The target is a DinB-like domain-containing protein from Flammeovirga, and the sequence studied may represent a single domain of it.

Target sequence: MNHQVTHSAIELCAQLNDLLSQISDDQFSAPLPLFSGSSIGQHTRHIVEFYQCLILSVKQREKVCYEDRQRSLPLESDRSYASQQLEELQQQLTIVGDYPSEITLLVKDFDDQLVSKDWESASTVTREIHYCNEHTVHHLAIIKVGLKHYFPEVQLNEIFGVAKSTFAYRKGK

The starting design is a minibinder of 66 residues: SMSESDIKFFESLLELLADELEENPFMTEEEVKEKADKLIELIDKFKNGEITRDEIRKEFKDFLLQ

This is the structural model for those sequences.
Amino acid sequence: MNHQVTHSAIELCAQLNDLLSQISDDQFSAPLPLFSGSSIGQHTRHIVEFYQCLILSVKQREKVCYEDRQRSLPLESDRSYASQQLEELQQQLTIVGDYPSEITLLVKDFDDQLVSKDWESASTVTREIHYCNEHTVHHLAIIKVGLKHYFPEVQLNEIFGVAKSTFAYRKGK
Amino acid sequence: SMSESDIKFFESLLELLADELEENPFMTEEEVKEKADKLIELIDKFKNGEITRDEIRKEFKDFLLQ
């Protein structure tokens, strides 16, 4: 298992959880005009659900299909529940290397005629954690823009949305 | 501060950023952060009266395409 990709995932979850600790429940669920009416909670839910989908599928030796991921509405509306799930993810990620590394990715797709076109690909747990990390980084970038405008009192680490510094810190101190 | 019209303008730029992030698989974490930071900078300059919407649209679009 690639320790850097897993440590990056844990760091990104920790950065998001630190943000959640600084905002109110109302701020978490507020529809924000800069987000086209979506909320920090909705971005949080998307991040958490992707990691949960991967981890659960790996544990059960099922195909990974992000399009079929379980949706959990409390993740966007209940800040303390979202925080608890982020803490659980960080713990689950510390042991994700104990599972078989080879997996099947199932992609549900549509052509330009909206006809369903599913396909499968060989993948690895490491590759899919990297994908979830990239997905998370994109959401954190959008969240940062909204926070700086709407809630400037929130204290963000200068590396917010970047986790490679954790790897570099541990390797090249 | 920003009017409702100003907020819709920046909403459209954030959507452009989101689209670029989804469509460019070669972007590094640092590049993603730099693009978000640039938008934050432009919003701040706009609030301070230092830059116009037309200047922002051109500057940010050129920055995204680098």

The site on the target combines a helical face, running from Val137 to Tyr150, with loop residues at Pro33 to Ser36 and Glu158 to Lys164. The binder meets it mainly with two helices. All structures and binding effects described here are computed estimates that await experimental confirmation. Each step alters the binder and is compared with the incumbent, the best design up to that point.

## Step 1: Ala18Lys

The predicted effect of Ala18Lys on affinity is strongly beneficial. Alanine, in the binder's first helix, only grazes target Ile142, whereas lysine rests against it. Binder Ile7 also gains contact with target His149. No salt bridge appears, so the gain plausibly comes from lysine's long hydrocarbon stem covering a nonpolar surface that alanine leaves open. The substitution is retained.

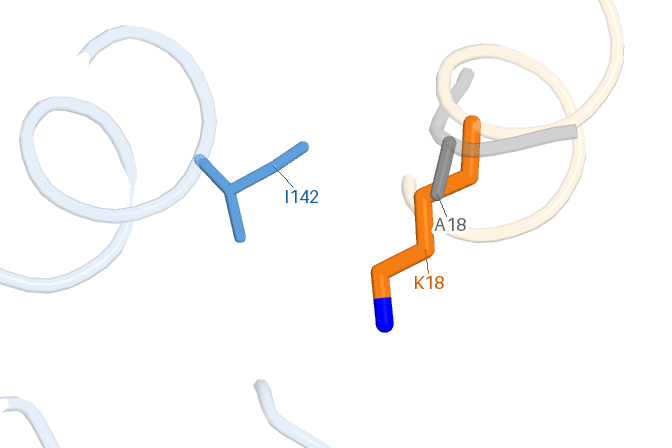
Ala18Lys beside Ile142, with the old side chain in gray, the new one in orange and the target in blue. In every panel, a dashed line is a polar contact in that particular model; the text goes by what most predictions agree on, which may be fewer bonds.

## Step 2: Val32Met

Val32Met is predicted to underperform the incumbent by a wide margin. Valine, in the second helix, sits against target Val137 and His138; with methionine, the complex cannot be modelled reliably. The longer side chain may overfill a tight space, although there are no dependable contacts to confirm this. Valine stays.

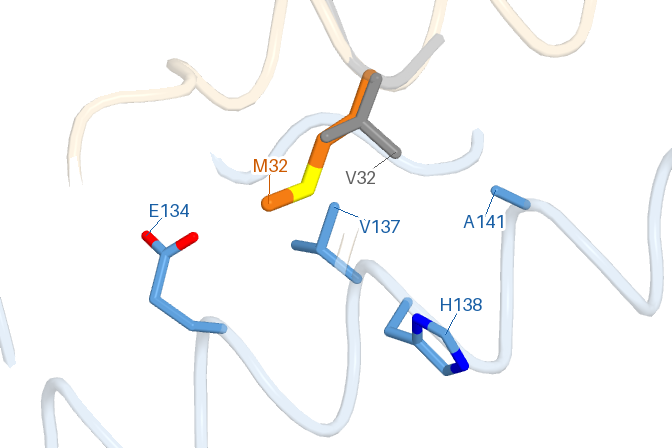
Val32Met with target Glu134, Val137, His138 and Ala141.

## Step 3: Ile43Met

With Ile43Met, predicted affinity is higher than the incumbent's. Isoleucine in the second helix lies at the edge of contact with target Val145 and His149, while methionine settles against His149. Its longer, flexible chain probably bridges the gap to the imidazole ring. This variant becomes the incumbent.

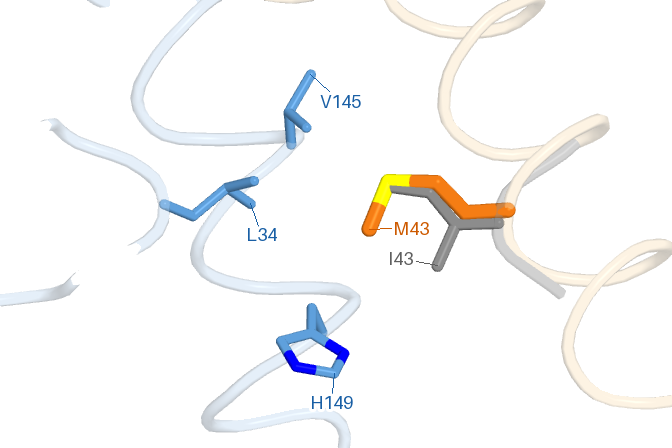
Ile43Met with target Leu34, Val145 and His149.

## Step 4: Asp37Gln

The expected effect of Asp37Gln on affinity is strongly detrimental. The second-helix aspartate forms a salt bridge with target Lys144, which glutamine reduces to a hydrogen bond. Binder Lys33 loses contact with target Ile159. Neither its withdrawal from the like charge of Lys144 nor a new contact between binder Leu17 and target Ile142 compensates. The negative charge appears important, and aspartate is kept.

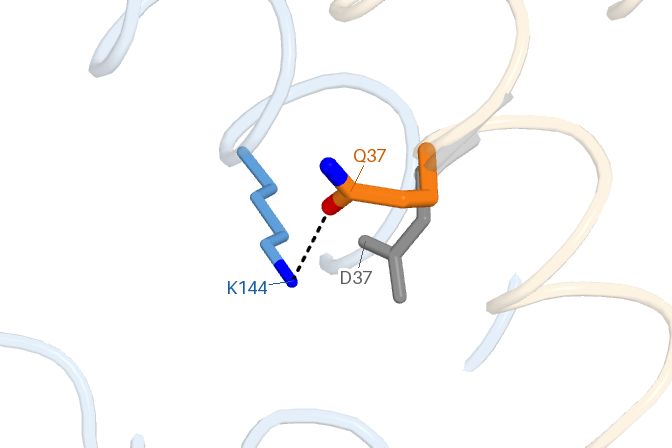
Asp37Gln beside target Lys144.

## Step 5: Ile7Glu/Phe10Ile

In the predictions, Ile7Glu/Phe10Ile stands far below the incumbent. Both positions are in the first helix. Glutamate trades isoleucine's packing against target Pro33 and His149 for a hydrogen bond to His149, while Ile10 engages target Leu34 more closely than phenylalanine does. Binder Met43 gains target Val145, but binder Glu11 and Leu14 lose packing with Ser36 and Ile142, respectively. Reduced nonpolar coverage is a possible cause, though the two substitutions cannot be judged separately. Neither is retained.

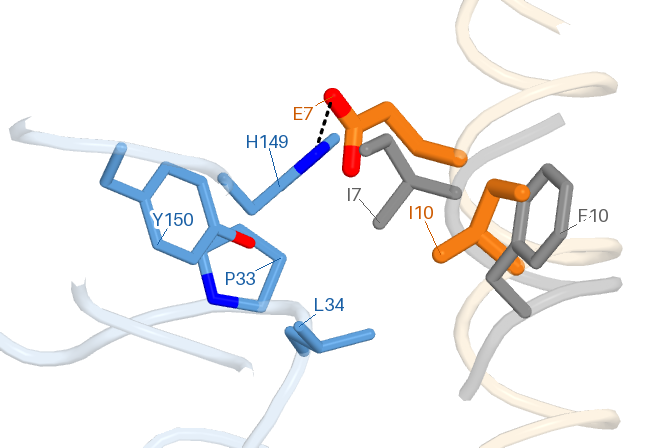
Ile7Glu/Phe10Ile with target Pro33, Leu34, His149 and Tyr150.

## Step 6: Glu15Phe

Glu15Phe has a predicted affinity similar to the incumbent's. This first-helix glutamate hydrogen-bonds to target Ser36 in the starting design but only brushes it in the incumbent, and phenylalanine finds no lasting partner. The position seems too peripheral for an aromatic ring to help, and glutamate remains.

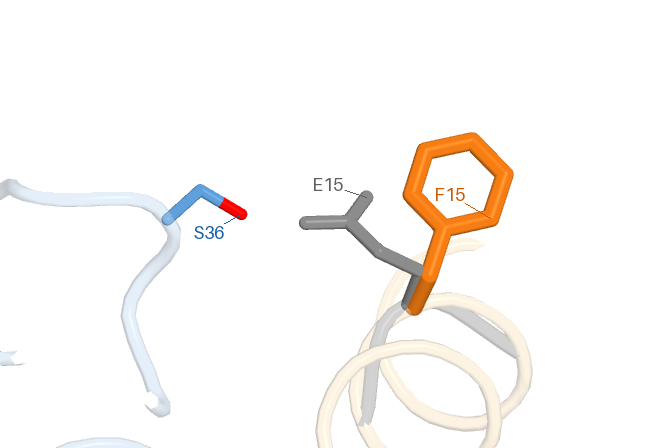
Glu15Phe near target Ser36.

## Step 7: Ile40Leu

Ile40Leu is expected to harm affinity severely. Both isomers lie against target Lys144, Val145 and Lys148 from the second helix, so the contacts do not explain the loss. Isoleucine branches closer to the backbone, a shape that may better fit between the valine and the lysine stems. The incumbent stands.

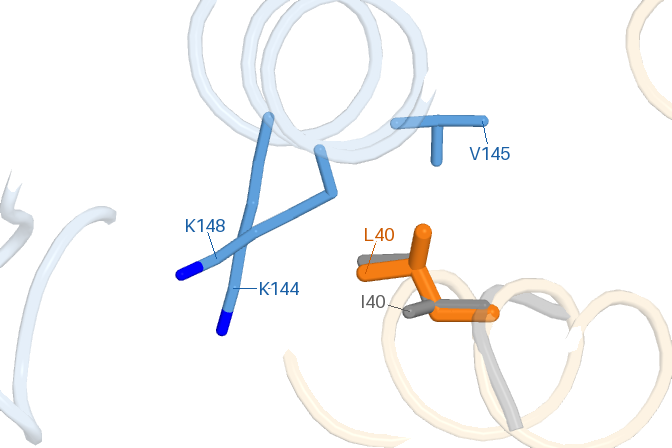
Ile40Leu with target Lys144, Val145 and Lys148.

## Step 8: Ile7Met

Ile7Met underperforms the incumbent in the predictions. Methionine preserves the contact with target His149 but exchanges Pro33 for Leu34. Since both side chains are nonpolar, the result suggests that this position also depends on shape, perhaps on isoleucine's fit against the proline ring. Isoleucine is kept.

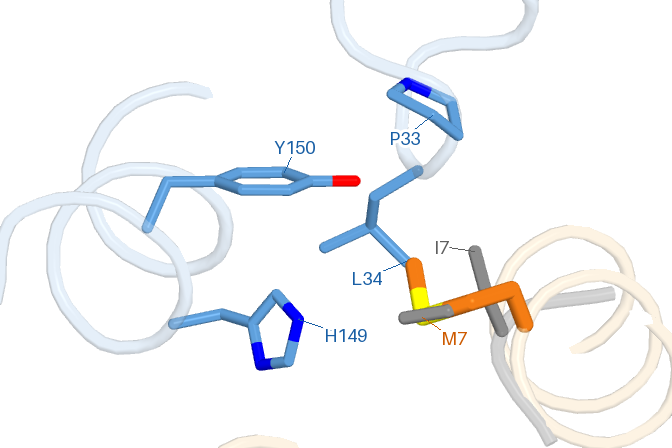
Ile7Met with target Pro33, Leu34, His149 and Tyr150.

## Step 9: Asp37Ser

For Asp37Ser, computed affinity is much lower than the incumbent's. The short, neutral serine scarcely reaches target Lys144, so the salt bridge disappears, and binder Lys33 again loses target Ile159. Two neutral replacements of different lengths now fare similarly, which supports the inference that charge is what matters. Aspartate stays.

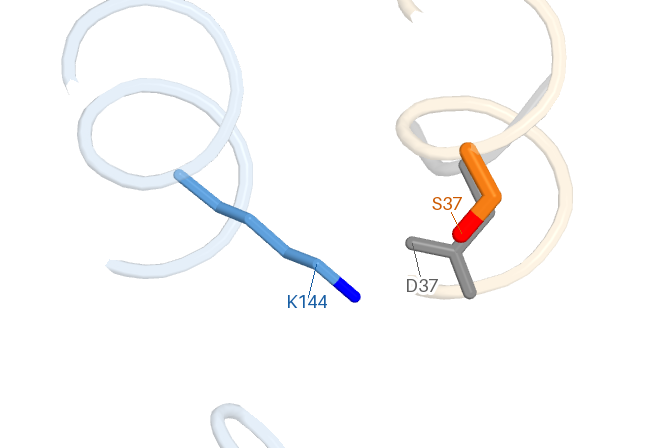
Asp37Ser beside target Lys144.

## Step 10: Ile7Ser/Leu21Asp

The predicted effect of Ile7Ser/Leu21Asp is highly unfavorable. In the incumbent, Ile7 covers target Pro33 and His149, and Leu21, further along the first helix, leans on target His138. The variant yields no trustworthy binding arrangement. Making both positions small and polar may deprive the helix of nonpolar support at either end, but their separate effects are unknown. The pair is discarded.

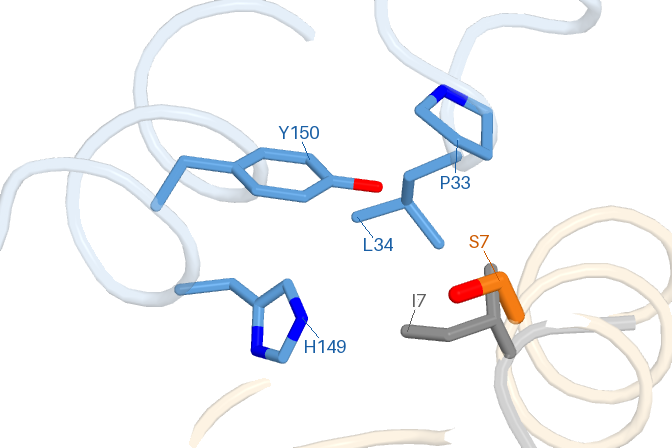
The Ile7Ser substitution with target Pro33, Leu34, His149 and Tyr150.

## Step 11: Leu21Ile

Leu21Ile is predicted to fall short of the incumbent. Either side chain contacts target His138, leaving no evident cause for the decline. Branching next to the backbone may suit this helical position less well, or present less surface to the histidine ring. Leucine remains.

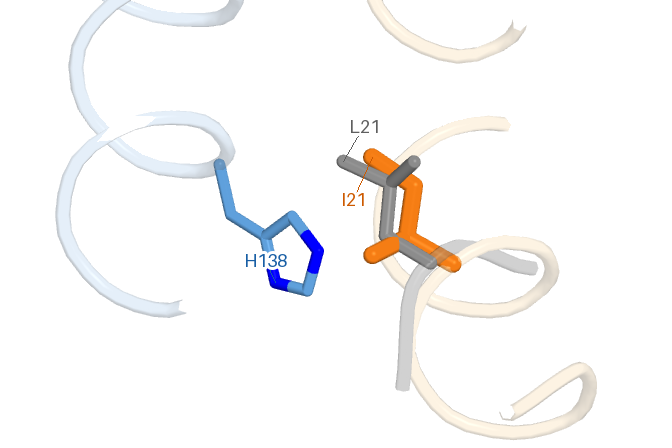
Leu21Ile beside target His138.

## Step 12: Leu21Met/Glu29Gln

Leu21Met/Glu29Gln has a higher predicted affinity than the incumbent. Methionine keeps leucine's contact with target His138 and extends to Ile142. In the second helix, glutamine preserves glutamate's packing against target Val137 and Val162 and its hydrogen bond to the Ala163 backbone. The added nonpolar contact could account for the gain, but so could removing a charge beside two valines, and no variant separates them. Both substitutions are carried forward.

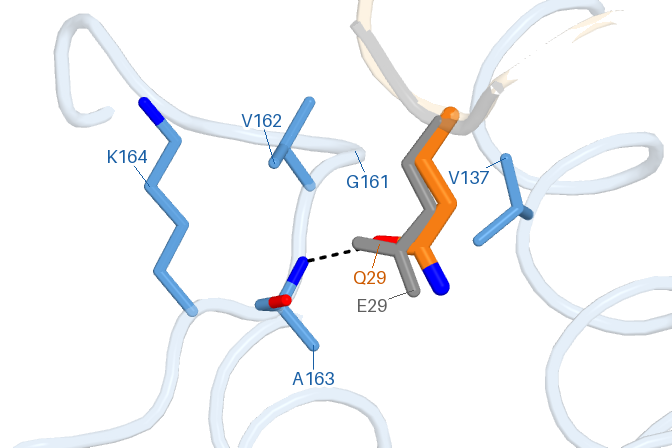
The Glu29Gln substitution with target Val137, Gly161, Val162, Ala163 and Lys164.

## Step 13: Leu14Ile

No appreciable effect on affinity is expected from Leu14Ile. The first-helix leucine nestles among target Leu34, Phe35, Ile142 and Val145. Isoleucine gives up Phe35 but holds the rest, while binder Ile7 gains target Leu34. This hydrophobic patch apparently accommodates either isomer, and the incumbent keeps leucine.

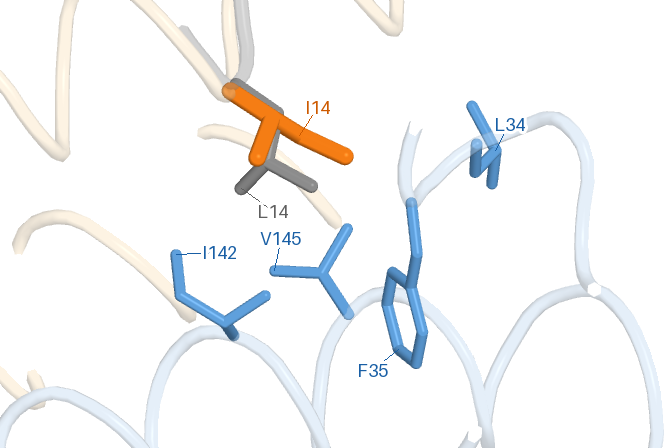
Leu14Ile with target Leu34, Phe35, Ile142 and Val145.

## Step 14: Phe10Leu

Phe10Leu matches the incumbent in the predictions. Phenylalanine skims target Leu34, and leucine makes similarly faint contact with Leu34 and His149. Binder Met43 gains target Leu34 and Val145, while binder Ile7 loses His149 and binder Val32 loses His138. These shifts may offset one another, and the aromatic ring appears dispensable. The substitution is not adopted.

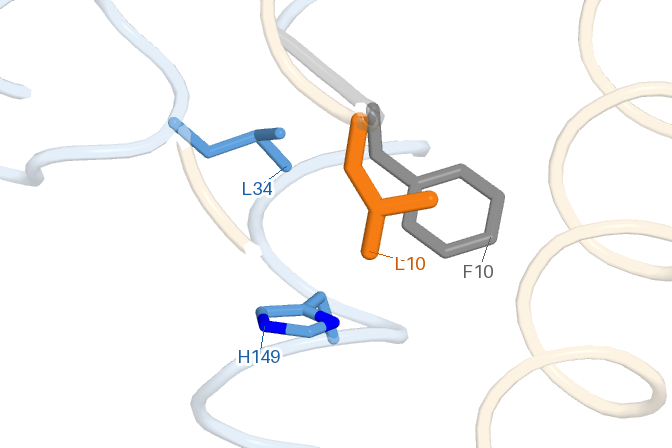
Phe10Leu with target Leu34 and His149.

## Step 15: Glu11Ala

With Glu11Ala, computed affinity is close to the incumbent's. The first-helix glutamate lies against target Leu34 and Ser36 and hydrogen-bonds to the serine. Alanine retains only Leu34, which binder Met43 now also reaches. The hydrogen bond seems to contribute little on balance, perhaps because water can replace it. The incumbent is unchanged.

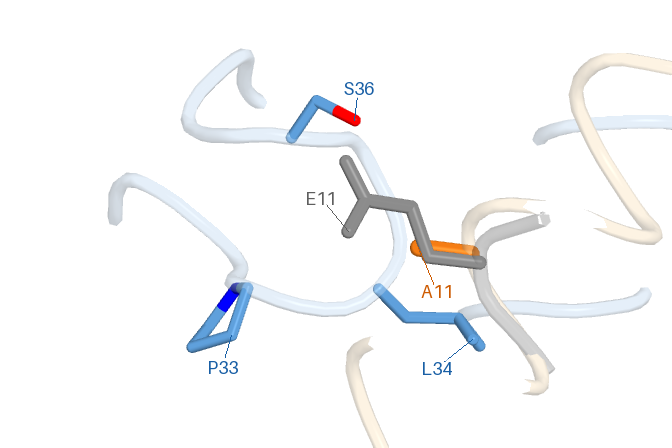
Glu11Ala with target Pro33, Leu34 and Ser36.

## Step 16: Gln29Ile

Gln29Ile is predicted to be strongly detrimental to affinity. Isoleucine still meets target Val137 and Val162 but cannot form glutamine's hydrogen bond to the Ala163 backbone. Binder Lys33 also loses its hydrogen bond to the backbone of target Glu158 and its contact with Ile159. A polar tip at position 29, which both glutamate and glutamine supply, probably helps secure this target loop. Glutamine is retained.

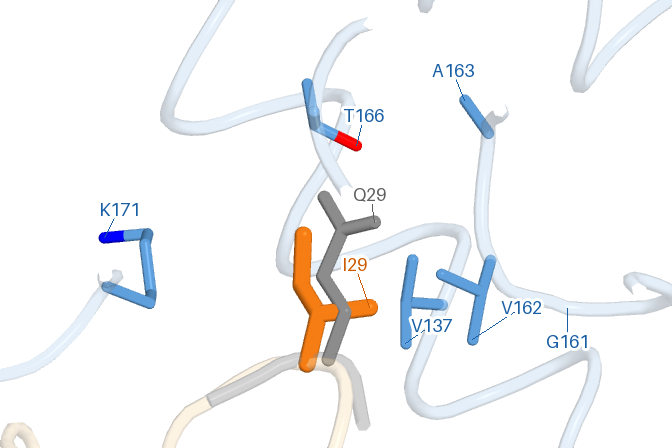
Gln29Ile with target Val137, Gly161, Val162, Ala163, Thr166 and Lys171.

## The final design and what the target favors

The best design overall carries Ala18Lys/Leu21Met/Glu29Gln/Ile43Met. Its interface is modelled with confidence, and it is predicted to bind far better than the starting design.

Final sequence: SMSESDIKFFESLLELLKDEMEENPFMTQEEVKEKADKLIELMDKFKNGEITRDEIRKEFKDFLLQ

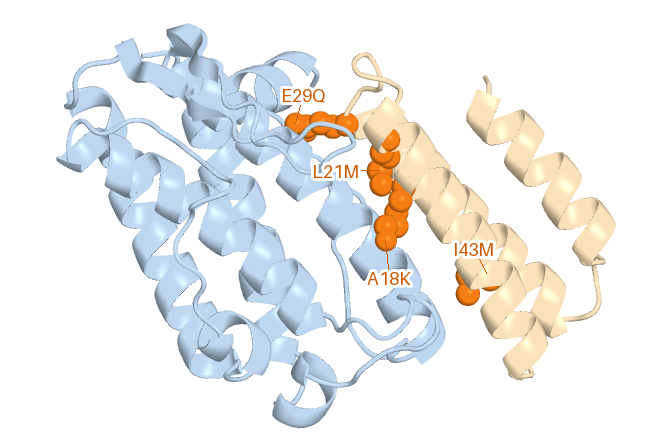
The final complex, with the target in pale blue, the binder in pale orange and the side chains that differ from the start as orange spheres.

The predictions favor a binder that covers the target's helical face and adjoining loop with closely fitted nonpolar surface. Binder position 14 suits leucine or isoleucine in the patch around target Leu34, Ile142 and Val145, with binder Ala36 and Leu39, both untested, lying against Ala141 and Val145. Long side chains are favored where shorter ones fall short: Lys18 reaches target Ile142, and Met43 reaches His149. Met21 spans target His138 and Ile142, although its benefit is seen only together with Gln29. Elsewhere, the predictions prefer the original branched residues: Ile7 against target Pro33 and His149, Val32 against Val137 and His138, and Ile40 against Lys144, Val145 and Lys148.

The favored polar features are a negative charge at binder position 37, opposite target Lys144, and a side chain at position 29 able to hydrogen-bond to the Ala163 backbone. Binder positions 10, 11 and 15 tolerate the single substitutions tried. The predictions argue against neutralizing position 37, making position 29 purely hydrophobic, lengthening position 32, or making positions 7 and 21 polar together. They also caution against treating nonpolar residues as interchangeable, since even an exchange of leucine and isoleucine lowers predicted affinity at positions 21 and 40.